A phenylalanine on a β-strand, with a tryptophan two residues along, is the landmark of this site on a bacterial CheW-like domain-containing protein. Around it run strands that offer a binder both side chains and backbone to work with. Our binder is a 66-residue miniprotein. The structures and binding changes described here are all computer predictions, with nothing measured at the bench.

The target: MVEDKLVIGLNGLKLAINTAEVAGIVSVTHPTYLPHQSGFVSGVISLRGEPVTVVDVRKAFNLQTVSGARHIVVVVTDSKRTLGLDTGEAETSFLWTEELKQCVIKNDGGRFTNGTITLDAADYIIVNWHAMFDEAARLLKTEETHG

The starting binder: MIEIIEFDNKEEFEKYFEEEHKDPSIEKELKPFKDKDGNKYLLVIDWWEDDDGEIDSEKKILKLNN

Backbone model:
């Protein structure tokens, strides 16, 4: 069964995230906490008092970074893990289940991809944010000089 | 009292949604959801700290009618 999607438009690429997993969408007014300006992990934000690790979605998909001070962070969660997806100044829209009844879904083995939706000659990448969470966790542990 | 703004057009709903999360003037939190009848909503929460140091919020709901 195909679930409702939040769609993020990046440099002509369209990403899809289940709306049921969206905990919130936050506009970061700056400065964002960014310990790795050029790295996959963008930093940490606070959502209702809880720290949320943020990853750079453009870097995750090897896209050229678009300049801009404004960042839109899509916070995703599944009851155990929470992650911020820094989309920069992305375009946003929705694909509702009613619209997705005629779509074609292909499995694809991309590192941060859970498949591709094709609808009306457009392709949408289903984001594997769990893989992004795991990679962020791996990178943050590697950077700790352990005590 | 929560203000409800209704839309009959998906494109107008999405445009309003797009504009809301880009406004940097106030801390904003946006949450999409559906009710049991399939109506589509966006909860918008503005957060700020008042002069006494208390956290205040204001909420509104955007509703996309079928």
């Amino acid at each position: 069964m195909v679930e409702d999607k939040l769609v993020i438009g990046l440099n002509g690429l369209k990403l899809a995230i289940n709306t049921a997993e969206v905990a919130g969408i936050v506009s970061v007014t700056h400065p964002t906490y960014l310990p790795h300006q050029s790295g996959f992990v963008s930093g940490v934000i606070s959502l209702r008092g809880e720290p949320v690790t943020v990853v750079d979605v453009r870097k995750a998909f090897n896209l050229q970074t678009v300049s801009g001070a404004r960042h839109i962070v899509v916070v995703v969660t599944d009851s155990k893990r929470t992650l911020g997806l820094d989309t920069g100044e992305a375009e946003t829209s929705f694909l509702w289940t009613e619209e997705l009844k005629q779509c074609v879904i292909k499995n694809d083995g991309g590192r941060f991809t859970n498949g591709t939706i094709t609808l009306d000659a457009a392709d949408y990448i289903i984001v594997n944010w769990h893989a992004m969470f795991d990679e962020a966790a791996r990178l943050l542990k590697t950077e700790e000089t352990h005590g | 009292m929560i203000e409800i703004i209704e839309f009959d057009n998906k494109e107008e709903f999405e445009k309003y949604f797009e504009e809301e999360h880009k406004d940097p003037s106030i801390e904003k939190e946006l949450k999409p959801f559906k009710d049991k009848d399939g109506n589509k909503y966006l909860l918008v929460i503005d957060w700020w700290e008042d002069d006494d140091g208390e956290i205040d919020s204001e909420k509104k709901i955007l509703k996309l009618n079928n």

That phenylalanine is the target's F94, and the tryptophan is W96. The binder lays its first helix along the target stretch from E91 to E99, while its second and third strands reach the target's I25, R48, D4 and W96. Each round mutates the template, meaning the best design so far, and is judged against it. Mutations always refer to the binder.

Round 1: what does K10Y+E14A do in the binder's helix?

Result: a large predicted loss. In the template, K10 forms a salt bridge with the target's E99, E14 rests against target S93, and both hydrogen-bond to the backbone of F94. Tyrosine lacks the charge and alanine cannot make a side-chain hydrogen bond, so either could be responsible. The variant has no reliable binding pose, and the template stays.

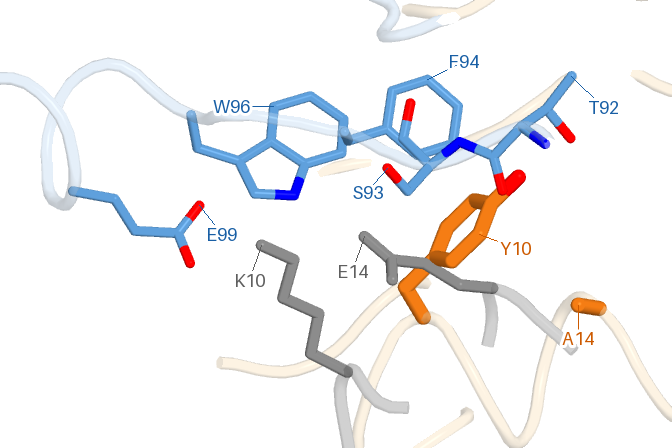
K10Y+E14A overlaid on the template's pose near target S93, F94 and E99, with old side chains gray, new ones orange and target residues blue. Throughout, dashed lines are the polar contacts of just the one model drawn; the discussion ignores those that don't recur across predictions.

Round 2: how does E18T fare, one helical turn further on?

Result: no real change in predicted binding. E18 lies against the target's E91 and hydrogen-bonds to both the side chain and the backbone of T92. Threonine keeps only the backbone bond, which suggests the other contacts are dispensable here. The template keeps E18.

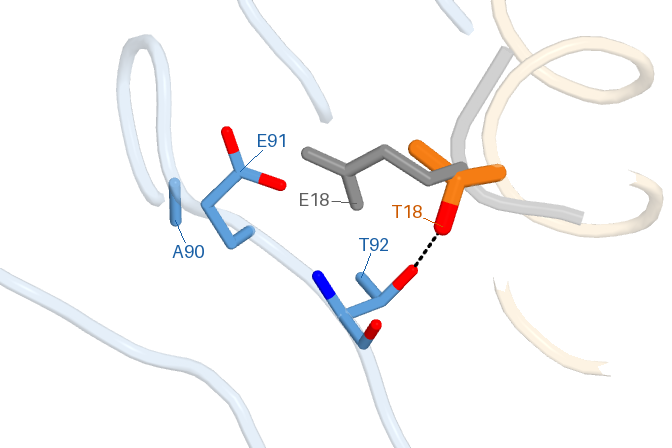
E18T beside target A90, E91 and T92.

Round 3: what about F13V, also in the helix?

Result: predicted binding takes a loss. F13 sits against the target's aromatic pair, F94 and W96. Valine is hydrophobic too, but probably too short to cover those rings, and the model no longer places the binder with confidence.

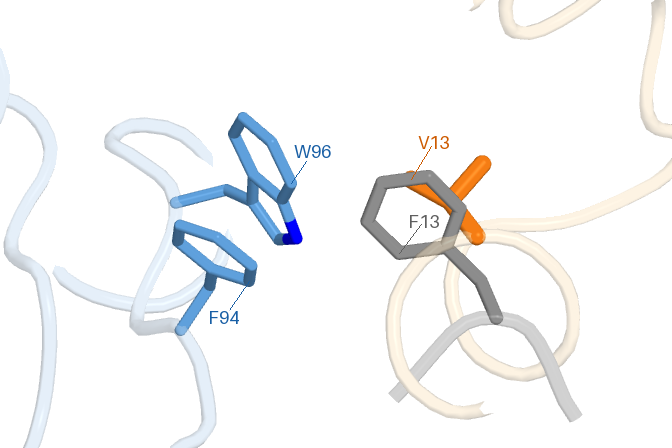
F13V with target F94 and W96.

Round 4: and F17L, at the next phenylalanine along?

Result: a predicted loss. The binder's F17 spans the target's I25 and F94, joining two hydrophobic side chains from different strands. Leucine may lack the breadth to do this, though the new pose is too uncertain to tell.

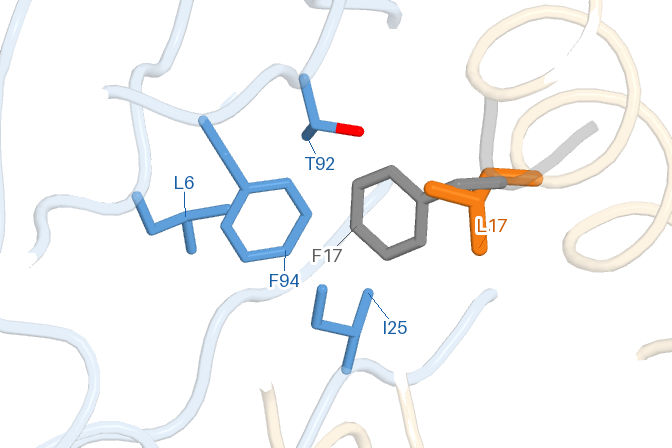
F17L among target L6, I25, T92 and F94.

Round 5: what happens with L30W, on the binder's second strand?

Result: the prediction shows a loss. L30 nestles against the target's I25. The much larger tryptophan might crowd that spot, but there is no trustworthy pose in which to check. Leucine remains.

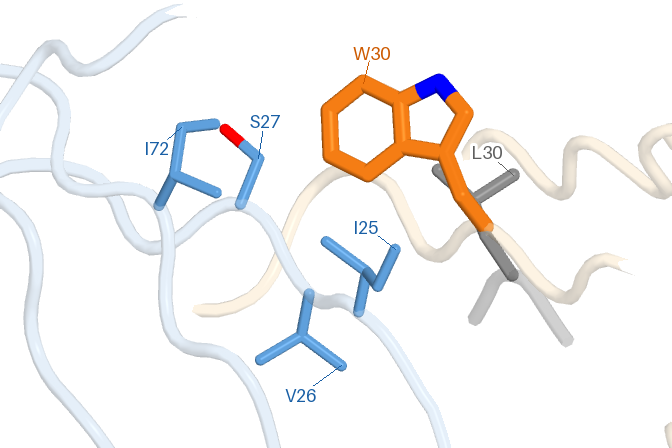
L30W near target I25, V26, S27 and I72.

Round 6: how does K10D+K40I, spanning the helix and third strand, compare?

Result: the predicted loss is large. Aspartate puts a negative charge where K10 paired with the target's E99, plausibly turning attraction into repulsion. Isoleucine replaces the long lysine that lay against target W96. With both changed and no dependable pose, their effects cannot be separated.

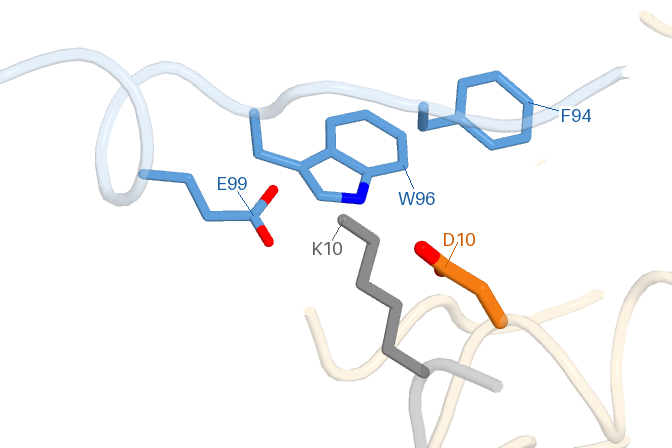
K10D overlaid on the template's pose, with target F94, W96 and E99.

Round 7: what comes of E14S+F17M in the helix?

Result: a loss in predicted binding, with no settled pose. Serine has less reach than E14 toward the target's F94 backbone, and methionine offers a flexible chain in place of the ring that met target I25 and F94. Either change could contribute.

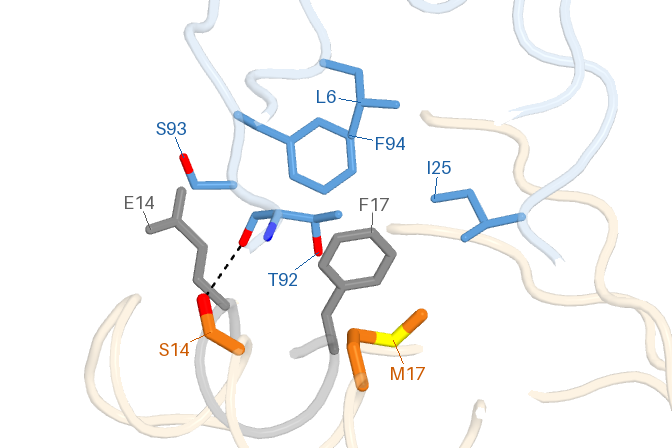
E14S+F17M with target I25, T92, S93 and F94.

Round 8: what does L30S do on the second strand?

Result: a large loss is predicted, and the binder's placement becomes uncertain. Small, polar serine would leave the target's I25 without the hydrophobic cover leucine supplies. Taken with L30W, this suggests the position prefers a nonpolar side chain of moderate size.

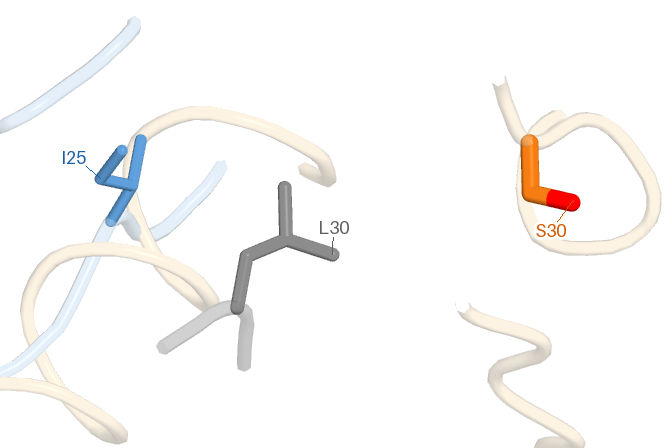
L30S overlaid on the template's pose, next to target I25.

Round 9: how does the helix respond to E18Y?

Result: predicted binding holds about level. Tyrosine still leans on the target's E91 but gives up the glutamate's hydrogen bonds to T92. Elsewhere, the binder's L64 picks up a contact with target W96, which may compensate. The template is unchanged.

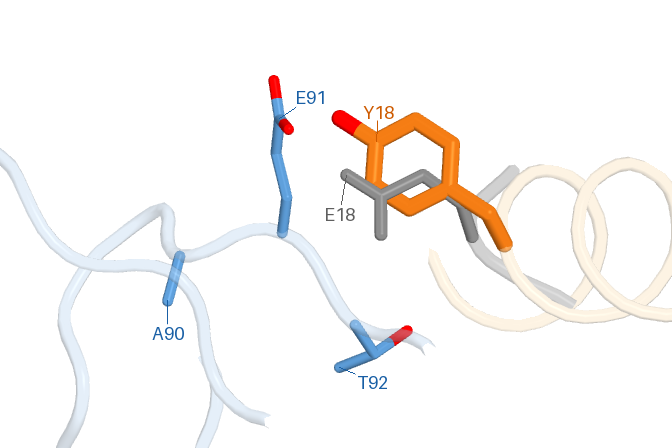
E18Y beside target A90, E91 and T92.

Round 10: what is the effect of F17I?

Result: a predicted loss, again without a convincing pose. Isoleucine, like leucine and methionine before it, is hydrophobic but has no ring. The likeliest reading is that the space by the target's I25 and F94 suits a broad, flat side chain.

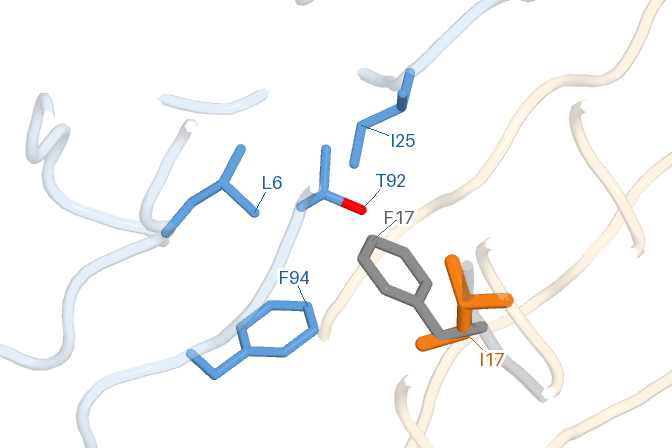
F17I among target L6, I25, T92 and F94.

Round 11: what about K10L on its own?

Result: here the model predicts a loss. Leucine can neither pair with the target's E99 nor donate a side-chain hydrogen bond to the F94 backbone, and no firm pose emerges. This single mutation points to a role for the lysine itself, consistent with rounds 1 and 6.

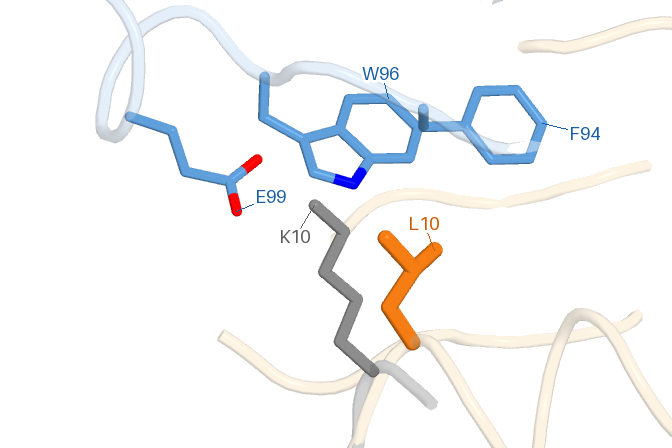
K10L overlaid on the template's pose, with target F94, W96 and E99.

Round 12: how does K22Y+K31Q fare, in the helix and second strand?

Result: a predicted loss. The binder's K22 only grazes the target's S27, R70, I72 and A90, and K31 has no consistent partner. The variant's pose is unreliable, and these sparse contacts do not explain why.

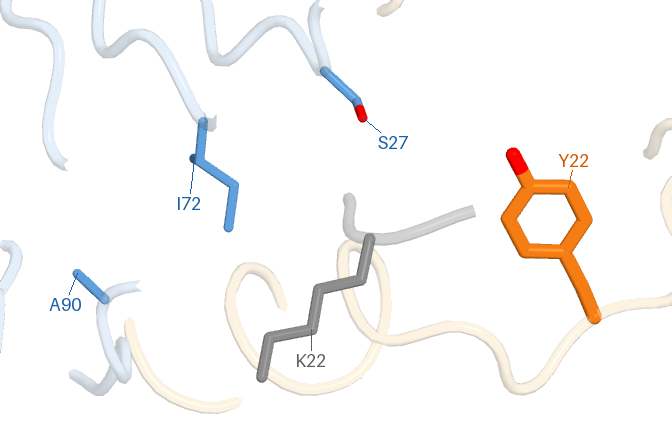
K22Y overlaid on the template's pose, near target S27, I72 and A90.

Round 13: what follows from F13E+K22E, both in the helix?

Result: predicted binding registers a loss, and the pose is in doubt. F13E trades the ring against the target's F94 and W96 for a charge, while K22E reverses a charge at the interface's edge. Round 3 makes losing F13 a plausible cause, but K22E may contribute.

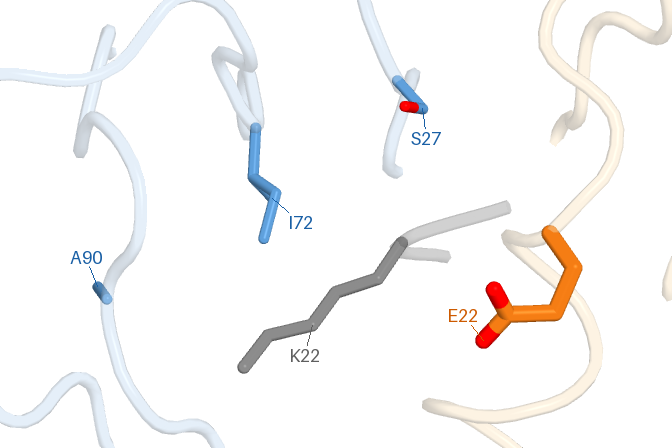
K22E overlaid on the template's pose, near target S27, I72 and A90.

Round 14: what does E14D+E18D do, shortening two acids in the helix?

Result: a large predicted gain. D18 keeps the glutamate's contact with the target's E91 and its hydrogen bonds to the side chain and backbone of T92. D14 still rests on target S93, though its bond to the F94 backbone is absent in this model.

With nothing added, the contacts alone do not account for the gain. Aspartate is one carbon shorter and less flexible, so it may let the helix sit more snugly against the target strand. Neither mutation is tested alone, so the credit belongs to the pair, and both enter the template.

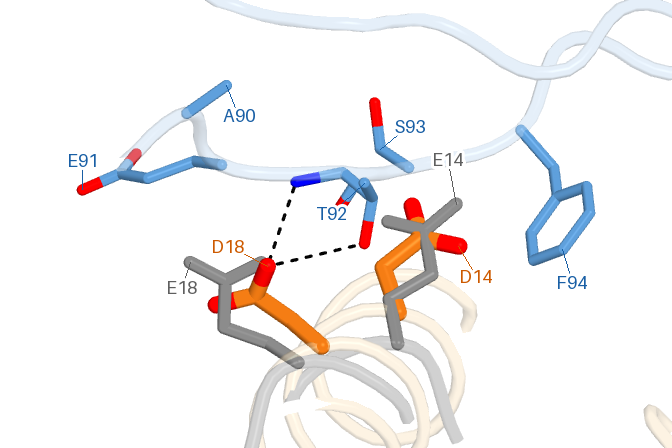
E14D+E18D along target E91, T92, S93 and F94.

Round 15: how does D18V compare with the new template?

Result: a large predicted loss. Valine cannot make the hydrogen bonds that D18 forms with the target's T92, and the pose becomes unreliable. Tyrosine gave up those bonds without penalty in round 9, so they may matter more in this aspartate-bearing template, or valine may simply fit poorly. D18 stays.

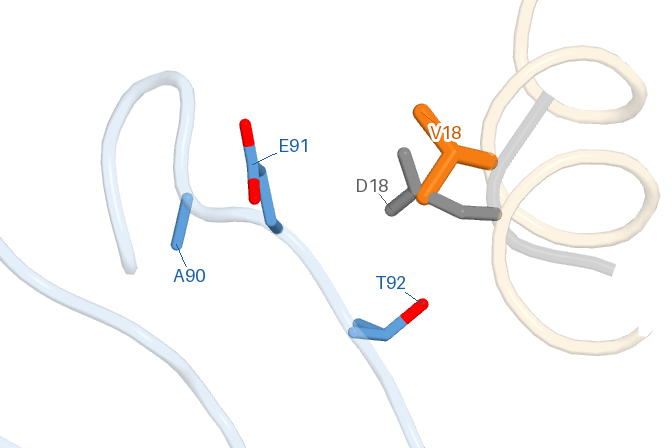
D18V beside target A90, E91 and T92.

Round 16: what happens with H21V, late in the helix?

Result: predicted binding shows a gain. H21 touches the target's I25, I72 and T92 and hydrogen-bonds to T92, whereas valine keeps only the contact with I25. A compact nonpolar group may suit that isoleucine better than a partly polar ring, even with fewer contacts. V21 joins the template.

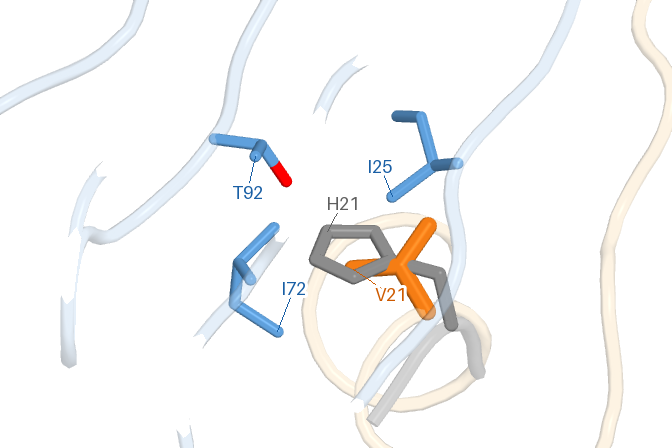
H21V with target I25, I72 and T92.

Round 17: what about P32Q, on the second strand?

Result: a predicted loss. Glutamine keeps the proline's contact with the target's T19 and also reaches W96, but the binder's K34 loses its salt bridge to target D4. Proline's rigidity may help hold this stretch in position, so it is retained.

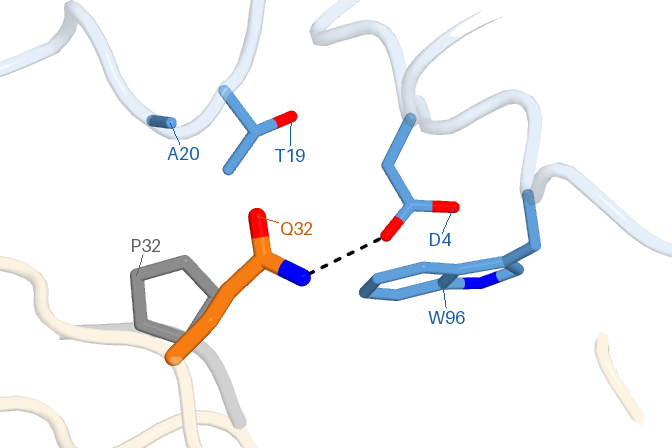
P32Q near target D4, T19 and W96.

Round 18: how does E29L fare on the same strand?

Result: the model predicts a large loss. E29 forms a salt bridge with the target's R48, while leucine merely brushes target A23. Losing the charge pair, with little packing in return, is the likely cause. E29 stays.

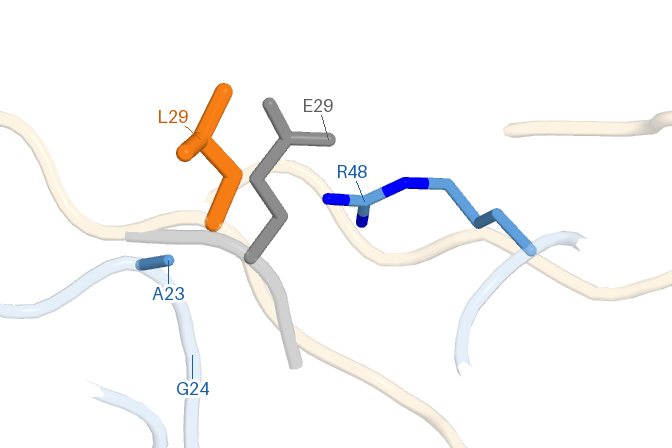
E29L with target A23, G24 and R48.

The best design overall carries E14D+E18D+H21V, a large predicted gain over the start, and its interface is modelled with confidence. In this model, D14 does hydrogen-bond to the target's F94 backbone.

The final binder: MIEIIEFDNKEEFDKYFDEEVKDPSIEKELKPFKDKDGNKYLLVIDWWEDDDGEIDSEKKILKLNN

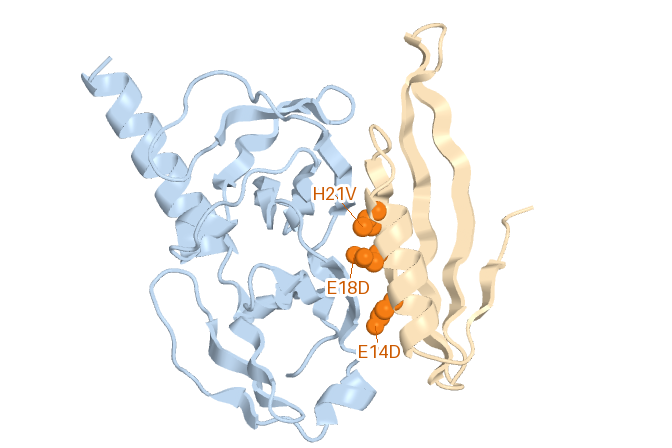
The final complex, with the target pale blue, the binder pale orange and the side chains that differ from the start as orange spheres.

So what does this target want? The predictions favor hydrophobic cover for its I25, F94 and W96, supplied by phenylalanines at binder positions 13 and 17, a mid-sized leucine at 30 and a compact valine at 21. Along the target strand from E91 to F94, they favor short acids, with aspartates at binder positions 14 and 18 together meeting the backbone and T92.

Around that core, the predictions favor complementary charges: the binder's K10 facing target E99, and its E29 facing target R48. Keeping proline at 32 also goes with preserving the salt bridge from binder K34 to target D4. They argue against replacing either phenylalanine with an aliphatic residue, making position 30 very bulky or small and polar, putting valine in place of D18, or trading the charges at 10 and 29 for hydrophobic side chains.